The target is a DUF2487 domain-containing protein from Bacillaceae.

Target sequence, possibly a single domain of the protein: MKWTSKDISQYVQAKEYIDTVIIPLMPISFGDNIKTIASHGEYINILSYELERQFKGRVILLPPFSYIESDQAENKVAQLNNLSLHIKENNIKHVFLMTSDSSWSQKEQHLEGKLIWLPAIPLEDMEDKYKQKIIQDQMNQLLPMFIQKWQD

Starting nanobody, numbered sequentially along the chain: QVQLQESGGGLEQPGGSLRLSCATSGVDFDDYAIGWYRQAPGKQRELVATFVTAISIKYADFVEGRFTISRDNAKNTVYLQMNGLRPEDTAVYYCHALKFDDDSGRVYHYWGQGTQVTVSS

Structure prediction before any mutation:
Amino acid sequence: MKWTSKDISQYVQAKEYIDTVIIPLMPISFGDNIKTIASHGEYINILSYELERQFKGRVILLPPFSYIESDQAENKVAQLNNLSLHIKENNIKHVFLMTSDSSWSQKEQHLEGKLIWLPAIPLEDMEDKYKQKIIQDQMNQLLPMFIQKWQD
Amino acid sequence: QVQLQESGGGLEQPGGSLRLSCATSGVDFDDYAIGWYRQAPGKQRELVATFVTAISIKYADFVEGRFTISRDNAKNTVYLQMNGLRPEDTAVYYCHALKFDDDSGRVYHYWGQGTQVTVSS
């Protein structure tokens, strides 16, 4: 399910099945690193869409959580936790936080969601067949992690 | 046309085992969530175990590792292996299929007739 009226109508009709929310963490920077930061966000967004496709019927993919990349970690953690706690208080058992930004890993113990960190792979200059192979290889690693967390 | 037929219910002692079967027709296991619900007398129907996606299984918390869902795609059959049975597992067990229809945005539920499981106290 994505955050749309049609998909949320399906969620309301099948709440017992859809117990997981995925939040892509989207860094924003208008500084000298803007191209690198945008590339990292795009990678996470692409992987999050494929995860939703593979786990359709169990997950809601939220719109990305946008944050200032250079902001203080305490500010980013507090805002993300407020969202994550709201979700958990409404019968969602699992909240996954998707990022390639290592600054979140340093604060993982303070997060109310389960952090999934992946090193970024710049996809923008690749041919589509190579992009698809990279995405599939990442799914082969990510899908078992989700399945294991659901069994916990 | 979706058809679901349960079998394998019966009377068992506490700690015993049963295997339920659901013969399906008109169910594509790649497009449907398929699994088991139960209803005890005077209670609402509750999820027991289901394939949510082709690769994802969900169990209710009360299962506590005692039940295992499986399927045989060649036979179009879904199974529930029930071990460590308790008196509170006494219920009618239903095979259930659920389809998310992307075109309409609707969810369709399909039910079998049920099979009785009784665990003596």

All structures and effects here come from comparing computed models of the complex, and none is measured.

When G105T is modeled, the complex is stabilized. Gly105, in the binder's CDR3, only grazes the target, whereas threonine rests against target Lys6 and Ser9 and makes a backbone hydrogen bond to Gln13. Binder residues Ser104 and Arg106 also gain backbone hydrogen bonds to target Gln10, so replacing a flexible glycine may help settle the loop. This variant becomes the current lead.

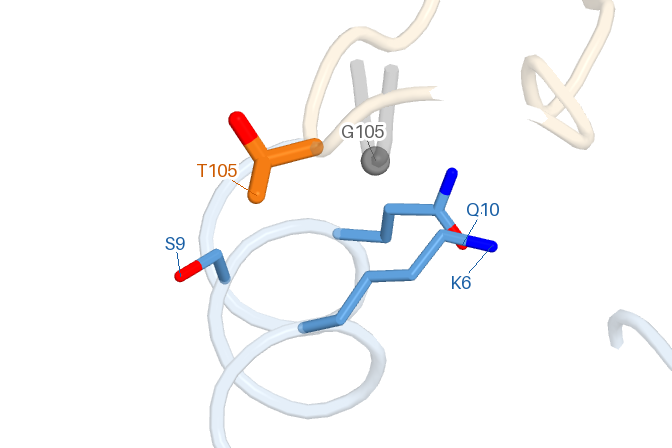
G105T beside target Lys6, Ser9 and Gln10, with the old side chain gray, the new one orange and target residues blue. Here and below, any dashes link polar atoms that lie close in one sampled model; only those that persist from model to model count as bonds in the text.

In simulations, T53N + V107P + H109R is predicted to bind more favorably than the current lead. In CDR2, Asn53 trades threonine's contact with target Phe55 for a hydrogen bond to the Lys56 backbone. In CDR3, Pro107 stays against target Gln10 and Gln13 but loses valine's backbone hydrogen bond. Arg109 reaches further than histidine, bonding to the target's Gln13 backbone and forming a salt bridge with Glu16. The new polar contacts plausibly outweigh the losses, though no single substitution can be credited. All three are carried forward.

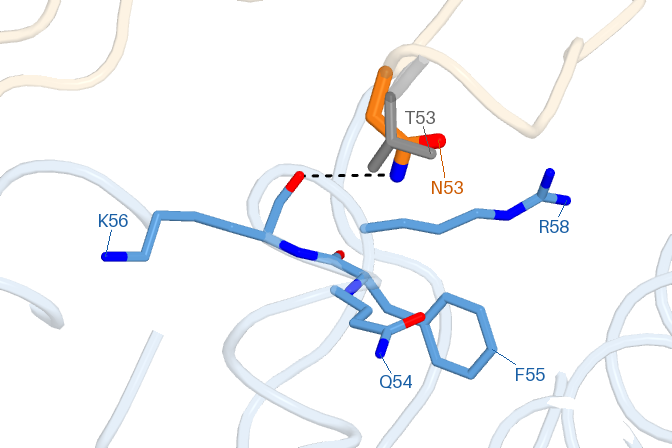
T53N near target Gln54, Phe55, Lys56 and Arg58.

The L98N + F100I + D101N variant looks like a much worse binder in the model and has no reliable placement on the target. In the lead's CDR3, Leu98 lies against target Tyr17, Phe100 touches Met1, Gln10, Ala14, Tyr17, Ile18 and Gly57, and Asp101 makes a backbone hydrogen bond to Gln10. Losing hydrophobic bulk at 98 and 100 is a likely cause, but the effects cannot be separated. The lead is unchanged.

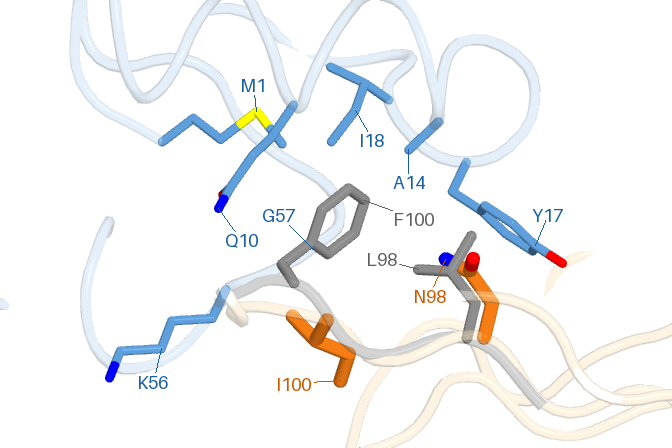
F100I and L98N among target Met1, Ala14, Tyr17 and Ile18.

T50P is a large predicted loss for binding and is dropped. Proline in this CDR2 position still touches target Tyr17, as threonine does. However, binder Tyr37 loses its hydrogen bond to Tyr17, Asn53 its bond to the Lys56 backbone, and Lys58 its salt bridge with Asp19. Proline may distort the strand that positions these residues.

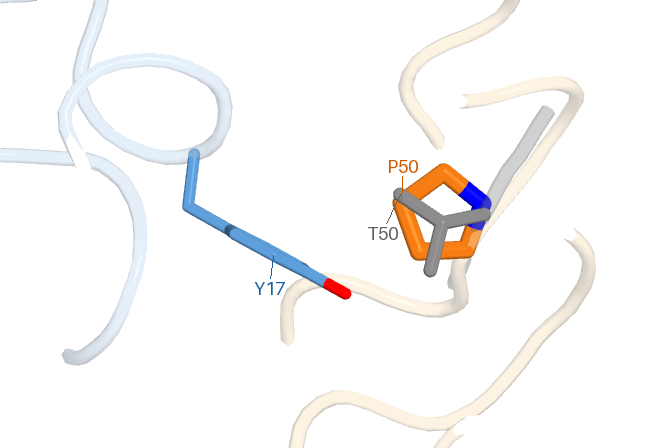
T50P next to target Tyr17.

Against the target, F100G + D103W performs far worse than the current lead in the calculation, yielding no dependable binding mode. Glycine removes the CDR3 ring that spans a largely hydrophobic target patch, while tryptophan adds bulk where Asp103 only brushes target Lys6. The missing ring is the more obvious suspect, though neither substitution is tested alone. Neither is kept.

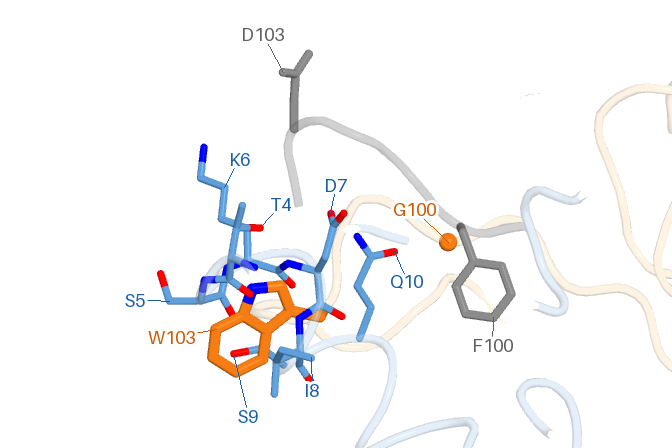
D103W and F100G, overlaid on the earlier design's pose, with target Lys6, Asp7, Ser9 and Gln10.

When R106E is modeled, the complex is essentially unaffected. Arg106 in CDR3 makes only glancing contact with target Gln10 and Gln13, and glutamate settles against Gln13. Tolerance of a charge reversal suggests that this side chain contributes little. The lead keeps arginine.

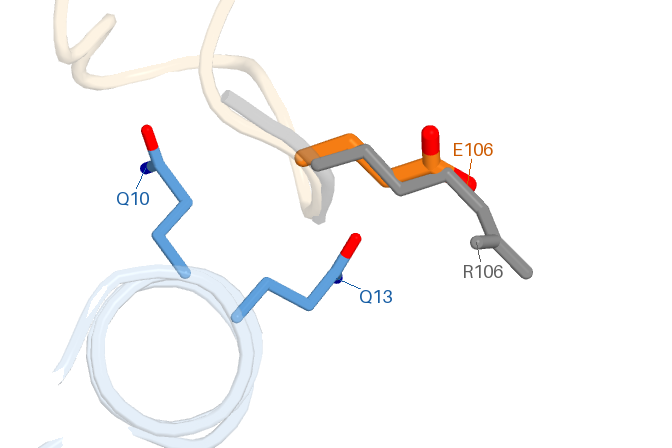
R106E beside target Gln10 and Gln13.

Simulated with the target, A33V + N53G + R109P is expected to bind far less favorably than the current lead, and its position becomes uncertain. Valine enlarges CDR1's Ala33, which already sits against target Tyr17. Glycine and proline remove the side chains that bond to the target's Lys56 backbone, Gln13 backbone and Glu16. Crowding, lost polar contacts or both could be responsible, and the variant is discarded.

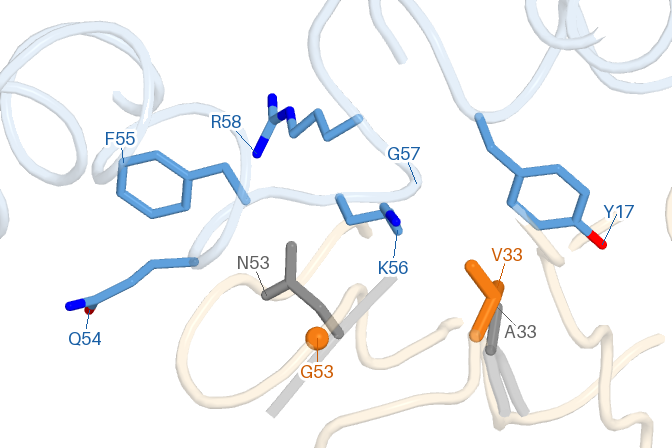
N53G and A33V near target Tyr17, Phe55, Lys56 and Arg58.

As modeled, D102Q looks like neither a better nor a worse binder. Asp102 in CDR3 gives up its salt bridge with target Lys56, and glutamine merely skims Lys6 and Gln10, while binder Asn53 gains contact with target Phe55. The salt bridge appears dispensable, or else its loss is offset. Aspartate stays.

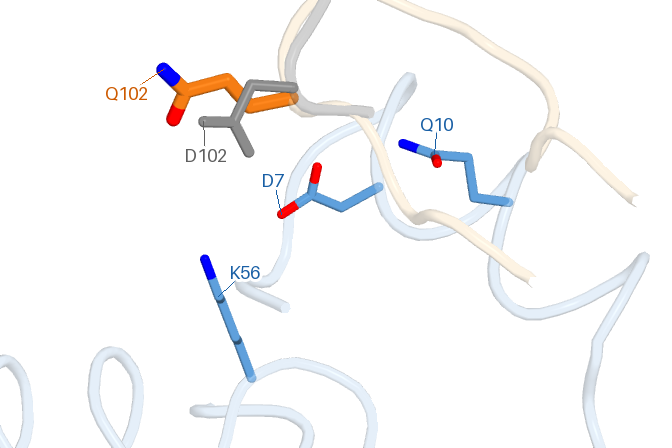
D102Q with target Asp7, Gln10 and Lys56.

T50Y is a computed loss for binding and is not adopted. Tyrosine meets target Tyr17 just as threonine does, so the contacts do not explain the result. Taken with T50P, it suggests that touching Tyr17 is not enough, and that position 50 suits a small residue compatible with a regular strand.

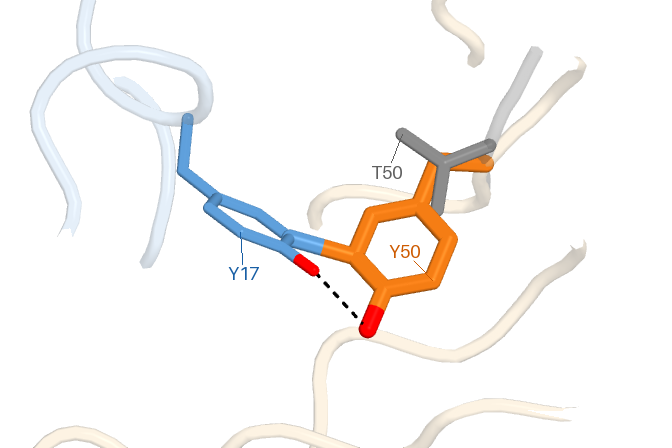
T50Y against target Tyr17.

The T105D + P107V variant is predicted to perform better than the current lead. Asp105 retains threonine's contacts with target Lys6, Ser9 and Gln13 and adds side-chain and backbone hydrogen bonds to Ser9. Its negative charge may also suit the nearby lysine. Val107 restores the starting residue and its backbone hydrogen bond to Gln13, consistent with valine having the amide hydrogen that proline lacks. Binder Asp102 and Arg106 regain backbone bonds to target Lys6 and Gln10, while Leu47 and Phe100 lose contact with Glu16 and Tyr17, respectively. Both substitutions enter the lead, with their separate contributions unresolved.

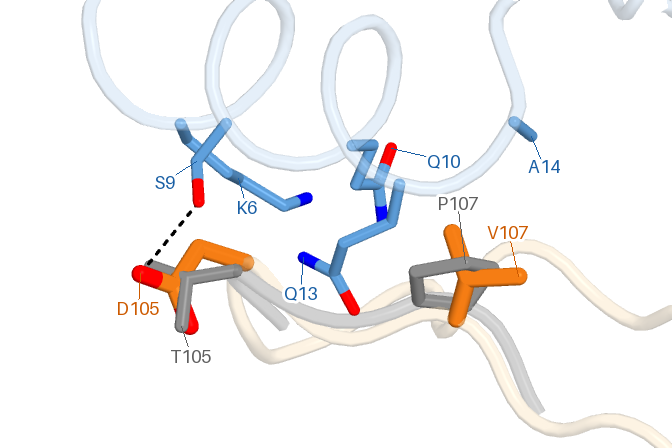
T105D and P107V along target Lys6, Ser9, Gln10, Gln13 and Ala14.

Modeling I55T + F100M strongly destabilizes the complex and leaves no convincing arrangement of the two proteins. In the lead, Ile55 of CDR2 lies against target Gln54 and Phe55. Threonine is smaller and more polar, while methionine at 100 is hydrophobic but lacks a flat, rigid ring. Weaker packing at either site could explain the result, and the lead stands.

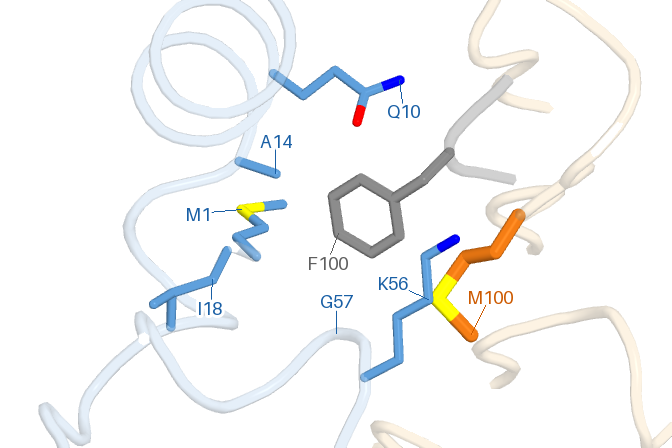
F100M, superposed on the earlier design's pose, among target Met1, Gln10, Ala14, Ile18 and Gly57.

In simulations, K58V is predicted to bind less favorably than the current lead. The binder's Lys58, in CDR2, hydrogen-bonds to the target's Glu16 backbone and forms a salt bridge with Asp19. Valine can do neither and instead touches the target's Arg58. That nonpolar contact seems a poor replacement for a long, positively charged side chain, so lysine is retained.

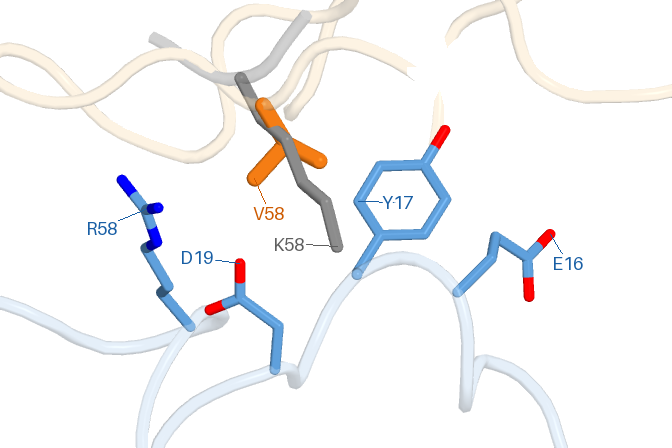
K58V near target Glu16, Tyr17, Asp19 and Arg58.

The I55G + D101Y variant looks like a worse binder in the prediction. Gly55 has no lasting contact with the target, giving up Gln54 and Phe55. Tyr101 preserves the backbone hydrogen bond to target Gln10, but binder Asp102 loses its bond to Lys6, and Asp105 loses its packing and side-chain bond with Ser9. The cost could arise in either loop, and neither substitution is kept.

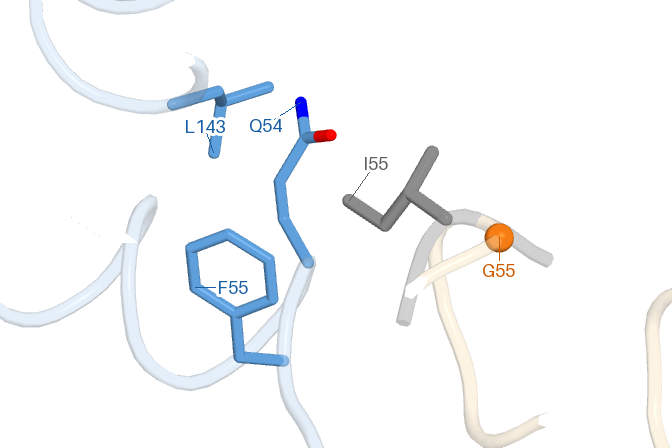
I55G beside target Gln54, Phe55 and Leu143.

K58V + D101Q is a large loss for predicted binding and is set aside. Val58 again forfeits the bonds to target Glu16 and Asp19. Gln101 keeps the backbone bond to target Gln10, yet binder Asp102 and Asp105 lose hydrogen bonds to Lys6 and Ser9, as they do in the variant with Tyr101. Because K58V alone costs less, D101Q appears to add to the damage, perhaps because aspartate helps shape CDR3.

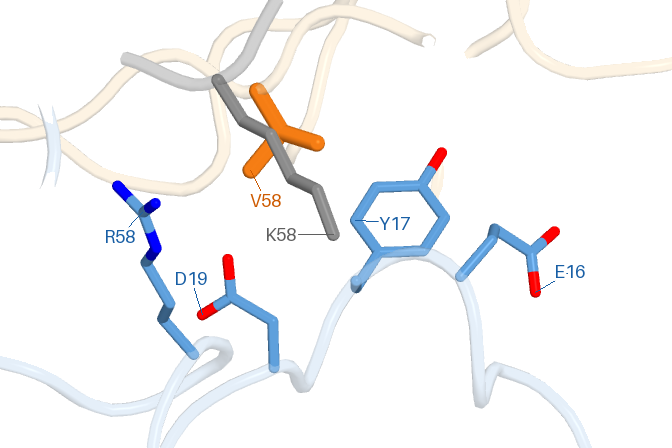
K58V with target Glu16, Tyr17, Asp19 and Arg58.

Against the modeled target, L98Y performs far worse than the current lead and is rejected. Tyrosine keeps leucine's contact with target Tyr17 and also reaches Ala14, but binder Phe100 loses Ala14, Val52 loses Gly57, and Asp105 loses its backbone bond to Ser9. The larger ring may displace its neighbors from a space that leucine fits well.

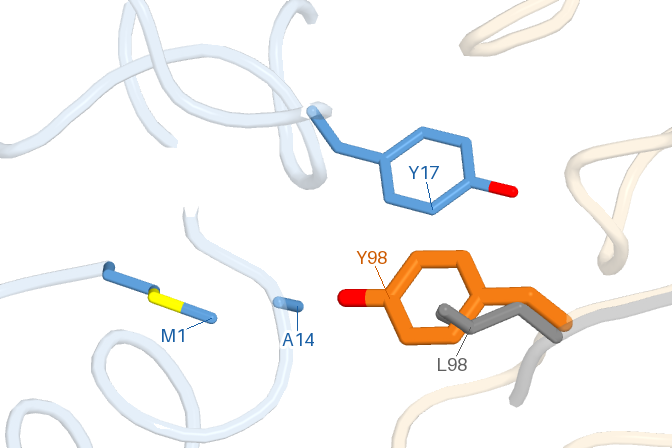
L98Y among target Met1, Ala14 and Tyr17.

The best design overall is the lead reached with T105D + P107V, which differs from the start by T53N + G105D + H109R. It is predicted to bind far better than the starting nanobody, and its interface is modeled with confidence.

Final sequence: QVQLQESGGGLEQPGGSLRLSCATSGVDFDDYAIGWYRQAPGKQRELVATFVNAISIKYADFVEGRFTISRDNAKNTVYLQMNGLRPEDTAVYYCHALKFDDDSDRVYRYWGQGTQVTVSS

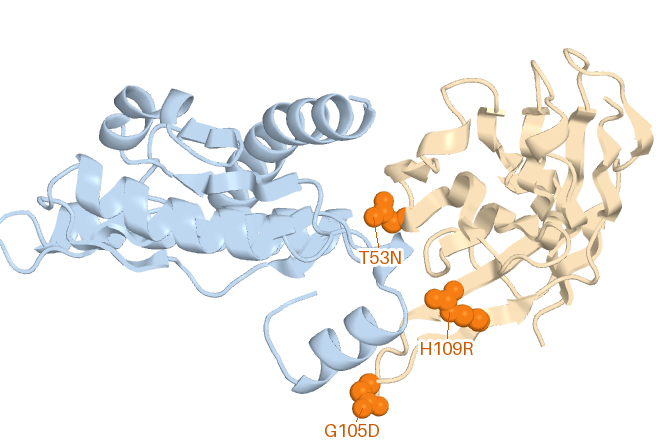
The final complex, with the target pale blue, the binder pale orange and the side chains that differ from the start as orange spheres.

For this target, the predictions favor a close fit around its Tyr17, with compact binder residues Ala33, Thr50 and Leu98 against the ring and Tyr37 and His96 supplying hydrogen bonds. Binder Phe100 covers the adjoining patch of Met1, Ala14, Ile18 and Gly57, and hydrophobic Ile55 meets target Phe55. Every variant replacing Phe100 fares much worse, though always alongside other substitutions.

Around this core, the models favor complementary polar groups: binder Lys58 for target Asp19, Arg109 for Glu16, Asp61 for Lys93, Asn53 for the Lys56 backbone, and Ser56 and the Ile57 backbone for target Arg58. CDR3 does best following the target helix from Lys6 to Gln13 with backbone hydrogen bonds, with aspartate at 101 and 105 and valine at 107. The side chains at 102 and 106 appear more forgiving. The predictions argue against proline at 50, tyrosine at 50 or 98, loss of the positive charge at binder position 58, and combinations that strip hydrophobic bulk from 55 or 100.